# Reading a minibinder's interface with a PUA-like domain

An arginine projects from a helix of the target, offering both a positive charge and a long side chain to lean against. Nearby lie aromatic and aliphatic side chains and an exposed strand edge. The target is the rRNA small subunit methyltransferase F RNA-binding PUA-like domain-containing protein from Thermodesulfobacteriota, possibly just one domain of it. Every structure and binding outcome here is a computational estimate, and none has been measured.

Target sequence: MQGKFPKKVNEEEKKEIFKYLEDRFGFSPSLFEDYEVLKGVSNFWLFPKTLYLEILTSLEVQTVGLLFLRKVSSYLKPTSAFLQRFGNFATKNIVSLNFQLIEELKKKKKVEINLDLNPGYVILKDEKWVLGCGLYLPGRLFAYLEEKILRNL

Starting 75-residue binder: MREQIEIALAFLAPAAAALIRKHDGPPKAVEVESRFTVERFRDPKTGKERVSWSLTVRSKRPGGRSPFTVHAVEA

Here is the predicted structure of the unmutated complex.
Amino acid sequence: MQGKFPKKVNEEEKKEIFKYLEDRFGFSPSLFEDYEVLKGVSNFWLFPKTLYLEILTSLEVQTVGLLFLRKVSSYLKPTSAFLQRFGNFATKNIVSLNFQLIEELKKKKKVEINLDLNPGYVILKDEKWVLGCGLYLPGRLFAYLEEKILRNL
Amino acid sequence: MREQIEIALAFLAPAAAALIRKHDGPPKAVEVESRFTVERFRDPKTGKERVSWSLTVRSKRPGGRSPFTVHAVEA
């Protein structure tokens, strides 16, 4: 489905987004210095900086760069695609999954588990790869992994 | 207009490739692939011919990664 070309976030909102990513996951804001952040209705995109952006804003788009955050209520949820690309730069709130946890998450998308983490979005990884986004709540871990990733695990 | 859009996307592709090489992490990306297609189609609402553009830039890595993508249609 095509929609209106998204607008750039203002500098204050950009600063708030990168502060969240730094505080929650340890991502340095300098990782993103060569990207624009574009804002749709409830989505945020990383888009390479370009001199030609104004020309592109006349288009209807289905996708525009890398979708990296979704607004969910008052929270910013990182996408699994974002974490797969940038997650190796994270230093906080990373959950390493063993085989048994991966199998249970494939079946039920959640497991009962207690982790020594503050509640919130987390980065899920196995021994080799960052898999995508999860959510930790006291006593439970949810997985928001792409179907393509689940099929290959 | 169409020519300007195609020029803009042509410059965007190498910029995206450079950023993928920088951020896809270690080991360094060995191969970054880009594909650009232009299709003409008839808009079912208006009956008029329109153009869609698709640019995909991806690293060739085990395990796969979501590409950088622009998929766009004339307004």
């Amino acid at each position: 489905m095509q929609g209106k070309f998204p607008k750039k976030v203002n500098e204050e909102e950009k600063k708030e987004i990168f502060k969240y990513l730094e505080d929650r996951f340890g991502f340095s804001p300098s990782l993103f210095e060569d990207y624009e952040v574009l804002k749709g209705v409830s989505n945020f995109w990383l888009f390479p900086k370009t001199l030609y952006l104004e020309i592109l804003t006349s288009l209807e788009v289905q996708t525009v760069g890398l979708l990296f955050l979704r607004k969910v209520s008052s929270y910013l949820k990182p996408t699994s695609a974002f974490l797969q690309r940038f997650g190796n730069f994270a230093t906080k709130n990373i959950v390493s999954l063993n085989f048994q946890l991966i199998e249970e998450l494939k079946k039920k998308k959640k497991v009962e588990i207690n982790l020594d983490l503050n509640p919130g979005y987390v980065i899920l990884k196995d021994e080799k790869w960052v898999l995508g986004c999860g959510l930790y709540l006291p006593g439970r871990l949810f997985a928001y992994l792409e179907e393509k990733i689940l099929r290959n695990l | 207009m169409r020519e300007q859009i195609e020029i803009a996307l042509a410059f965007l592709a190498p910029a995206a490739a450079a950023l993928i090489r920088k951020h896809d992490g270690p080991p360094k990306a060995v191969e970054v692939e880009s594909r650009f297609t232009v299709e003409r189609f008839r808009d079912p609402k208006t009956g008029k011919e329109r153009v869609s553009w698709s640019l995909t830039v991806r690293s060739k890595r085990p395990g796969g990664r979501s590409p950088f993508t622009v998929h766009a249609v004339e307004a």

That arginine is the target's R85. In the starting model, the binder's first helix runs from the target's L56 and L59, past F47 and P48, to Y35 and R85. The binder's third strand pairs with the target's backbone from E60 to G65.

Substitutions are always in the binder. Each variant is built on, and compared with, the best design so far, called the reference.

## The first helix and the strands beside it

Q: What comes of A8→Q and D24→E in the helix, with R50→A in the second strand?

A: The variant underperforms in silico, so the reference stays. Q8 keeps alanine's contacts with the target's Y52 and L56 and adds a hydrogen bond to its T50. E24 still pairs with the target's R85. However, A50 cannot make the salt bridge to the target's E60, and the binder's F11 and H23 slip off the target's Y52 and L31, respectively. These losses may outweigh the new bond.

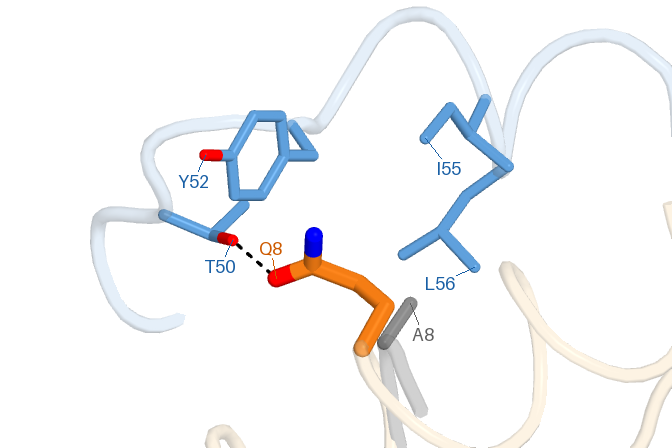
A8→Q near the target's T50, Y52, I55 and L56, with the old side chain gray, the new one orange and the target blue. The close-ups each come from a single predicted structure, whose polar contacts are dashed; the description keeps to bonds found in a majority of the models.

Q: How does L19→E in the helix fare with F68→M in the third strand?

A: Predicted affinity decreases sharply, and both are dropped. L19 rests against the target's D34, Y35 and P48, whereas glutamate loses P48 and brings a negative charge close to D34. M68 trades the target's F47 for Y35, and the binder's H23 loses its hold on Y35. Charge repulsion is a plausible cause, though losing the aromatic ring may also count.

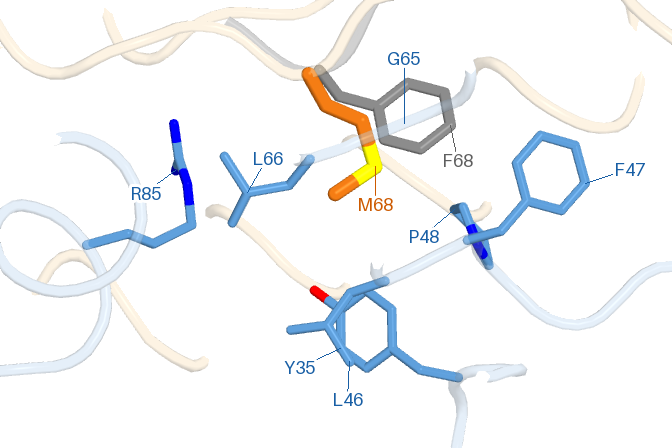
F68→M among the target's Y35, F47, P48, G65 and R85.

## The helix end and the loop before the third strand

Q: What about H23→E at the helix end, plus G64→E in the loop?

A: The modelled interface improves, and this variant becomes the reference. E23 gives up histidine's contacts with the target's L31, but still hydrogen-bonds to its Y35 and touches its F86. Where glycine had no steady partner, E64 forms a salt bridge with the target's K148 and meets its I149. Acids may suit a region bearing the target's R85 and K148, but either substitution could be responsible.

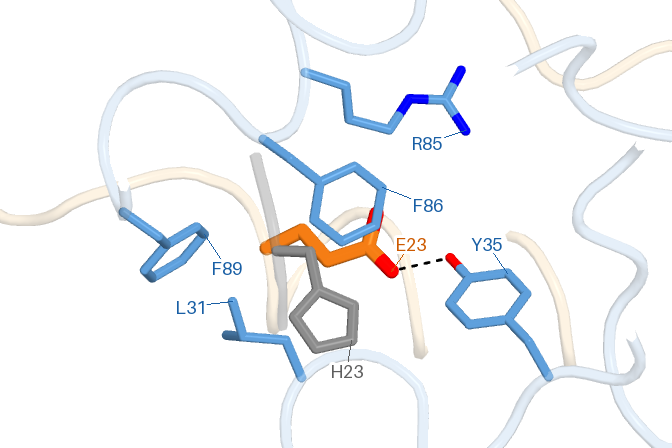
H23→E beside the target's L31, Y35, R85 and F86.

Q: And G63→S with R65→F, both in that loop?

A: The pair is predicted to destabilize the complex and is not kept. The binder's R65 hydrogen-bonds to the target's backbone at Q84 and R85, which a phenyl ring cannot do, and F65 merely leans on Q84. S63 loses glycine's faint touch on the target's W129, while the binder's E64 and I20 lose their partners too. The loop probably sits less well.

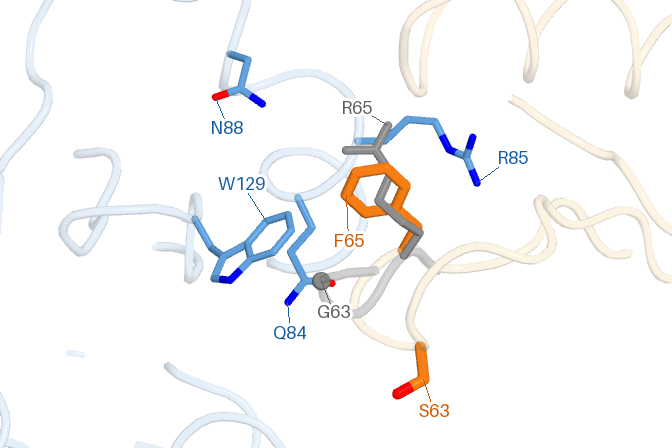
R65→F and G63→S near the target's Q84, R85, N88 and W129.

## The middle of the helix

Q: Suppose A16→I in the helix accompanies S59→N in the second strand?

A: Predicted affinity increases, and both pass into the reference. A16 only grazes the target's P48, while the larger isoleucine settles against its ring. N59 comes just within reach of the target's R85, and the binder's E64 leaves the target's I149. Better nonpolar packing is the likelier explanation, although the substitutions are not tested apart.

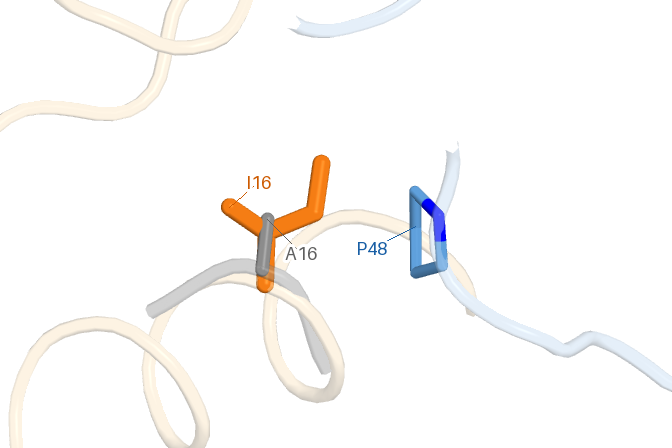
A16→I next to the target's P48.

Q: What follows from F11→A and L12→V in the helix, with R65→K in the loop?

A: This variant outperforms the reference in silico and replaces it. A11 still meets the target's Y52, V12 keeps its F47 but releases P48, and K65 lies against its R85 as arginine did. No contact is gained, so the benefit is hard to explain. Smaller side chains might let the helix sit more comfortably.

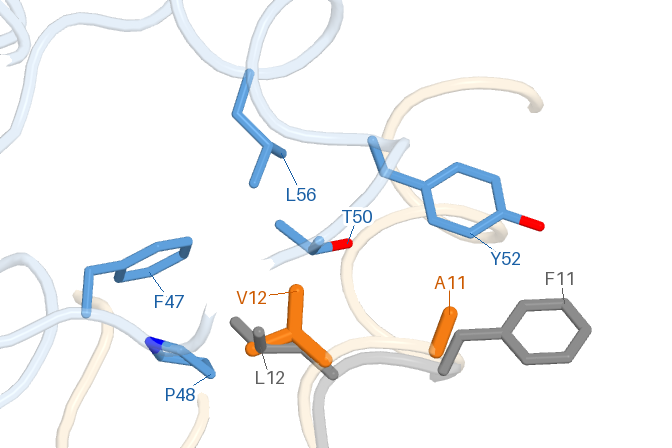
L12→V and F11→A facing the target's F47, P48, T50, Y52 and L56.

## The loop, the helix and the paired strand

Q: What do R61→D and P62→A do in the loop?

A: They are predicted to be harmless but bring no gain, so the reference stands. Neither position steadily contacts the target before or after, which probably explains why even a charge reversal is tolerated. The binder's S66 loses its hydrogen bond to the target's Q84 at no evident cost.

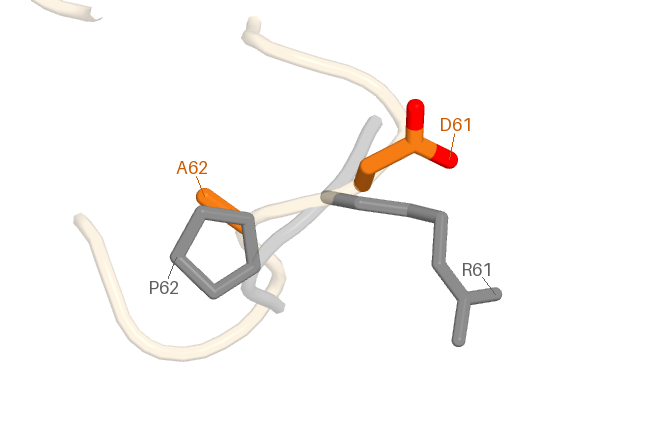
R61→D and P62→A, with no target residue close enough to draw.

Q: Where do A15→E and E23→D in the helix, with S66→A in the loop, leave the design?

A: Predicted affinity is about the same, and none is adopted. E15 gains a hydrogen bond to the target's T50. The shorter D23 keeps its bond to the target's Y35, but lacks the salt bridge to R85 that E23 makes in the current reference. A66 exchanges a side-chain bond to the target's Q84 for a backbone bond to R85. The changes may offset each other, or each may matter little.

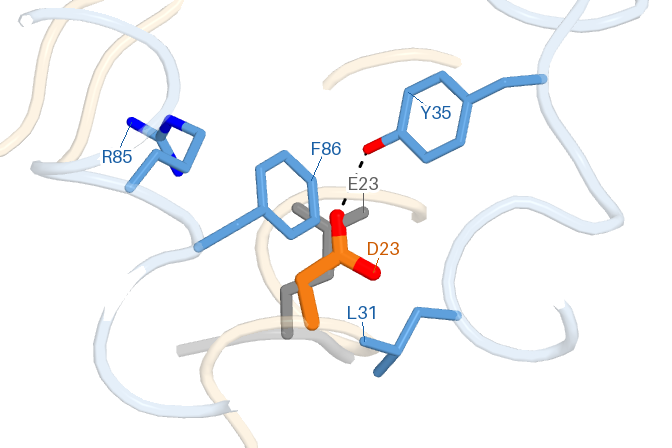
E23→D near the target's L31, Y35, R85 and F86.

Q: What is the effect of F68→K and A72→R in the third strand?

A: They are predicted to be very harmful and are discarded. In the reference, F68 nestles among the target's Y35, G65, L66 and R85, and A72 touches its L59. The variant cannot be placed reliably on the target, so its contacts are unknown. Positive charges probably suit these largely nonpolar surroundings poorly, especially beside R85.

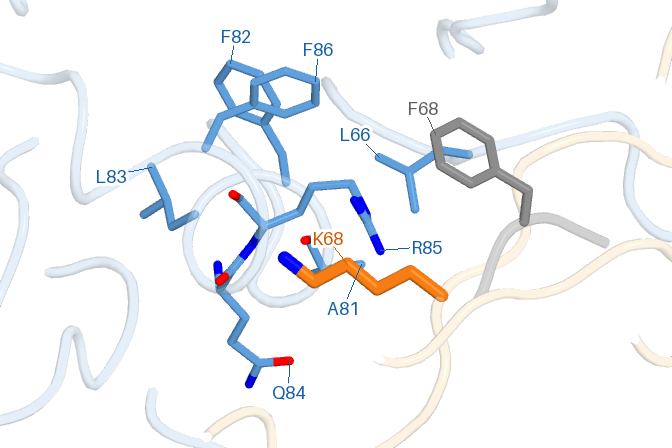
F68→K, with the variant laid onto the earlier design's pose, near the target's L66, A81, Q84 and R85.

Q: How about S66→A in the loop with T69→S in the third strand?

A: The modelled interface holds steady, and the reference is retained. A66 stays against the target's A81 without the bond to Q84. S69 loses threonine's hydrogen bond to the target's T63 but preserves backbone pairing with its G65. The backbone seems to matter more here than either side-chain bond.

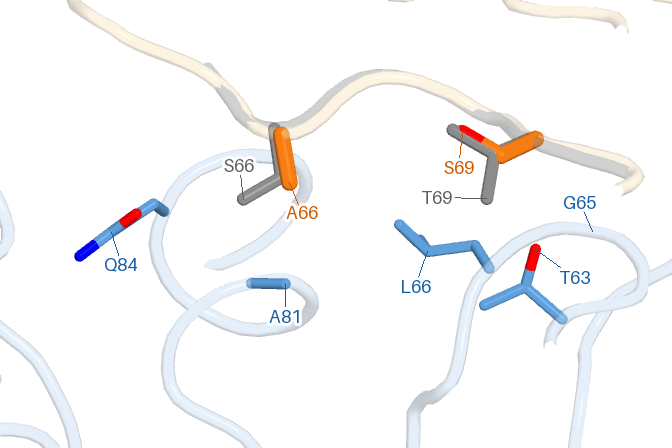
S66→A and T69→S by the target's T63, G65, A81 and Q84.

Q: And if T69→S is paired with A15→E in the helix?

A: The result is a tie in silico, so neither is carried forward. E15 bonds to the target's T50, while S69 touches its T63 and remains paired with its G65. The binder's T69 and H71 side of the sheet loses some hydrogen bonding to T63, and its V12 shifts from the target's F47 to T50. These look like roughly equivalent arrangements.

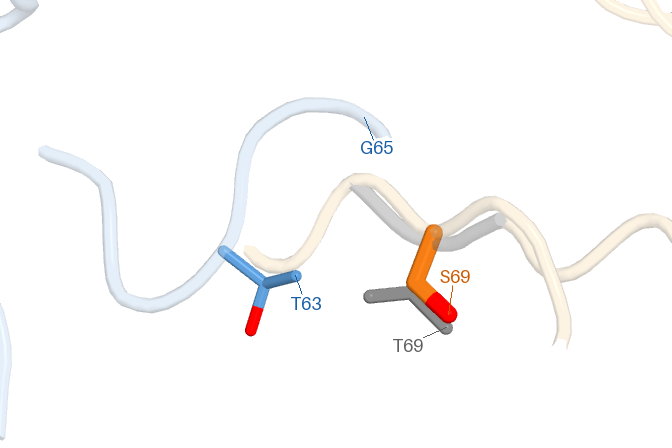
T69→S beside the target's T63 and G65.

## The helix ends and the second and third strands

Q: What happens with Q4→A and E23→D in the helix, and A75→P at the C-terminus?

A: The modelled interface deteriorates badly, and the set is rejected. Positions 4 and 75 only skim the target before and after. Here D23 loses the target's Y35 and F86 and scarcely reaches its R85, while the binder's K22 parts from the target's E33. Since D23 is tolerated in the earlier variant, this loosening may reflect Q4→A or the combination. The contacts do not settle which.

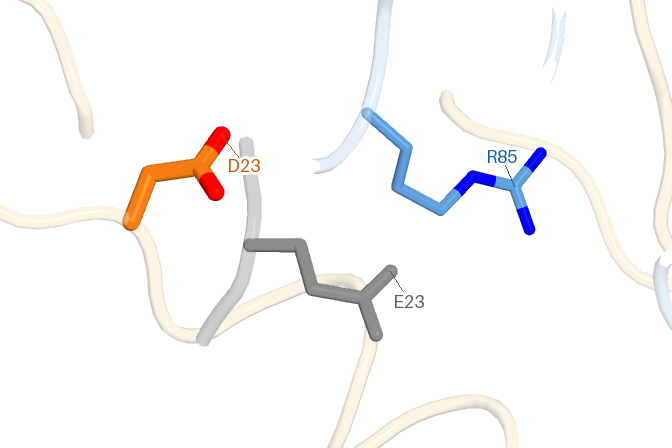
E23→D near the target's R85, with the old binder laid onto the new pose.

Q: How do D24→Y in the helix, R50→Q in the second strand and F68→L in the third perform?

A: They are predicted to destabilize the complex severely, and the reference stays. Neutral Y24 cannot replace the salt bridge to the target's R85, nor Q50 the one to its E60. L68 keeps most of phenylalanine's neighbors but misses the target's Y35. Lost charge pairing and thinner packing could both contribute.

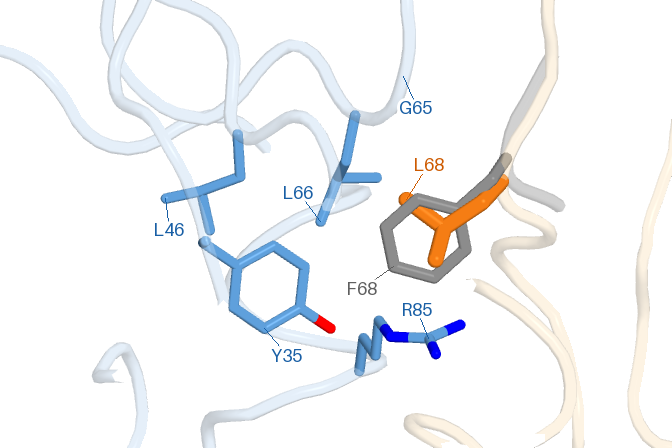
F68→L among the target's Y35, L46, G65, L66 and R85.

Q: What of L9→Y and L19→V in the helix, with E74→M near the C-terminus?

A: Predicted affinity decreases steeply, so all are left behind. Y9 still meets the target's L56, but the binder's neighboring A8 loses the target's Y52 and L56, as though the larger ring displaced the helix. The shorter V19 no longer reaches the target's D34. M74 forfeits only a glancing contact with the target's L59, making the helix substitutions the stronger suspects.

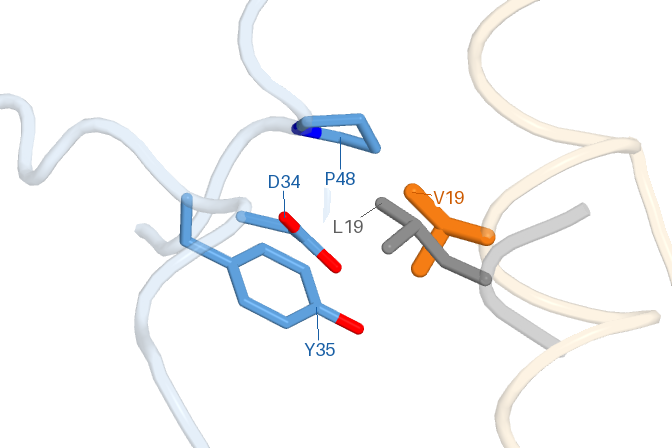
L19→V facing the target's D34, Y35 and P48.

Q: What if F68→L comes with the reversions V12→L in the helix and N59→S in the second strand?

A: This variant underperforms in silico and is set aside. L12 touches more of the target, adding P48 and T50 to F47, and L68 retains all of phenylalanine's partners. S59 and the binder's K65 both lose touch with the target's R85. Contacts explain this poorly, though leucine may fill the space at 68 less fully than a ring.

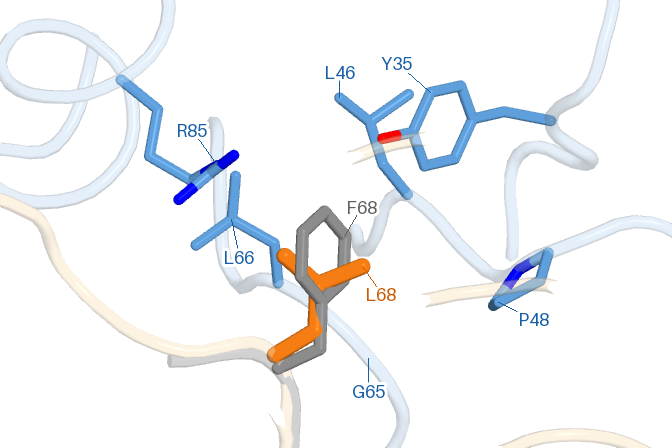
F68→L near the target's Y35, P48, G65, L66 and R85.

## The helix face and flanking loops

Q: What does A15→E in the helix do alongside A75→P at the C-terminus?

A: The pair is predicted to be harmless, with no gain to earn it a place. E15 again bonds to the target's T50 as the binder's V12 leaves the target's F47, perhaps an even trade. P75, like alanine, just brushes the target's S58 and E60. Proline here is therefore unlikely to explain the earlier large loss by itself.

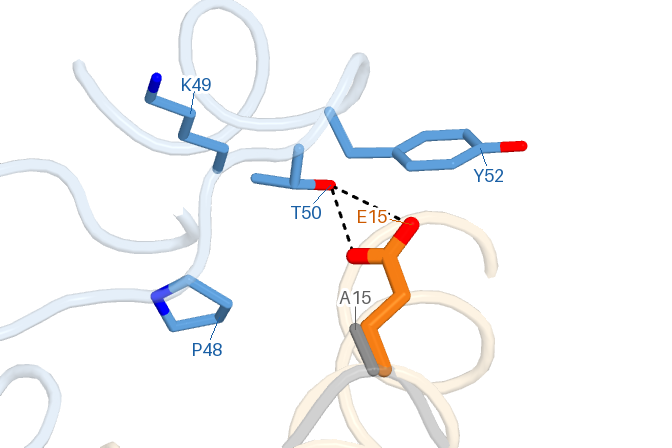
A15→E near the target's P48, K49, T50 and Y52.

Q: And E23→D in the helix with only S66→A in the loop?

A: Predicted affinity hardly moves, and the reference is unchanged. D23 holds the target's Y35 and F86 without bridging to its R85, while A66 touches the target's A81 and bonds to R85 through its own backbone. The salt bridge from position 23 appears dispensable when these contacts persist.

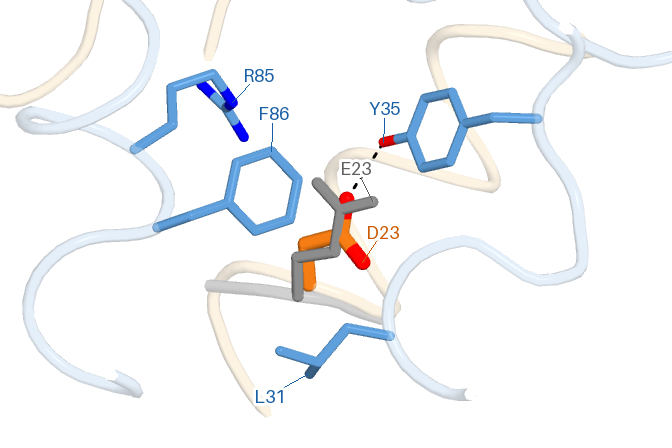
E23→D beside the target's L31, Y35, R85 and F86.

Q: How do L9→Q and I20→S in the helix turn out?

A: They are predicted to be highly harmful and are not kept. In the reference, L9 lies against the target's L56 and I20 is at the fringe of its R85. The variant yields no trustworthy binding geometry. Making both residues polar may weaken the nonpolar interface, the binder's own core, or both.

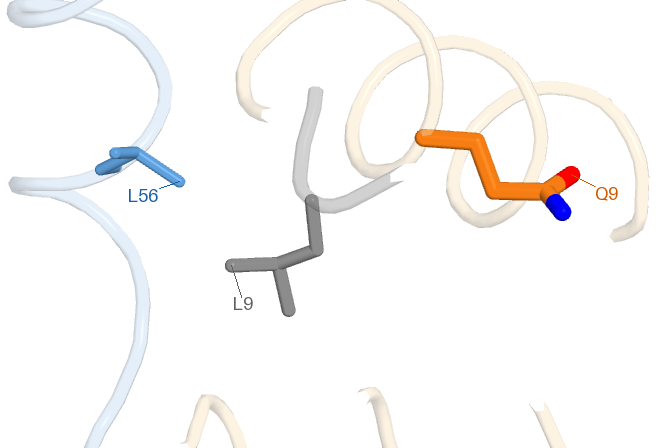
L9→Q next to the target's L56.

Q: What about A15→E in the helix with S66→A in the loop?

A: The variant matches the reference in silico and does not replace it. E15 finds the target's T50, the binder's V12 moves from the target's F47 to T50, and A66 keeps the target's A81 while dropping Q84. Gaining or losing a hydrogen bond seems to count for little here, perhaps because water can make similar bonds.

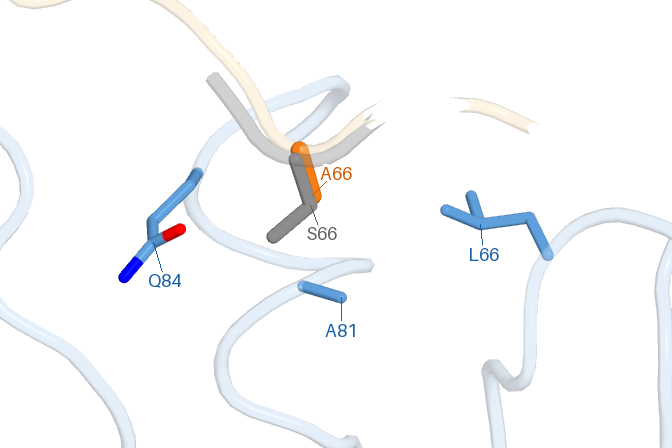
S66→A near the target's L66, A81 and Q84.

## The whole interface

The best design carries F11→A, L12→V, A16→I, H23→E, S59→N, G64→E and R65→K. It far outperforms the start in silico, and its interface is predicted with confidence.

Final binder: MREQIEIALAAVAPAIAALIRKEDGPPKAVEVESRFTVERFRDPKTGKERVSWSLTVRNKRPGEKSPFTVHAVEA

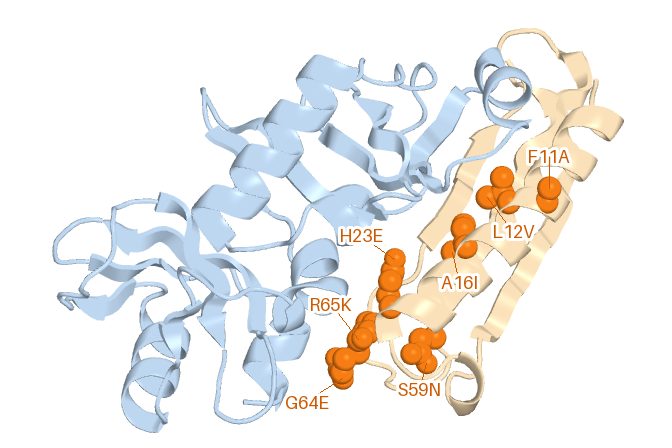
The final complex, with the target pale blue, the binder pale orange and the side chains that differ from the start as orange spheres.

Q: What does this target want from a binder?

A: The substitutions come in groups, so preferences at single positions are inferences. The predictions favor a nonpolar helix face, with L9 on the target's L56, compact A11 and V12 by its Y52 and F47, and I16 and L19 around its P48. They also favor a strand whose backbone, at binder positions 69, 71 and 73, pairs with the target's edge. Phenylalanine is preferred at 68, beside the target's Y35 and L66, since every variant replacing it does worse.

Around this core, the predictions favor complementary charges. The binder's K22 faces the target's E33 and D34, its R50 faces the target's E60, and its D24 faces the target's R85. At 23 they favor an acid that reaches the target's Y35, with glutamate the safer choice. Binder positions 15, 61, 62, 66 and 75, and the side chain at 69, tolerate the changes tried without improving.

The predictions argue against a negative charge at 19, positive charges at 68 and 72, polar replacements at 9 and 20, and giving up the salt bridges from 24 and 50.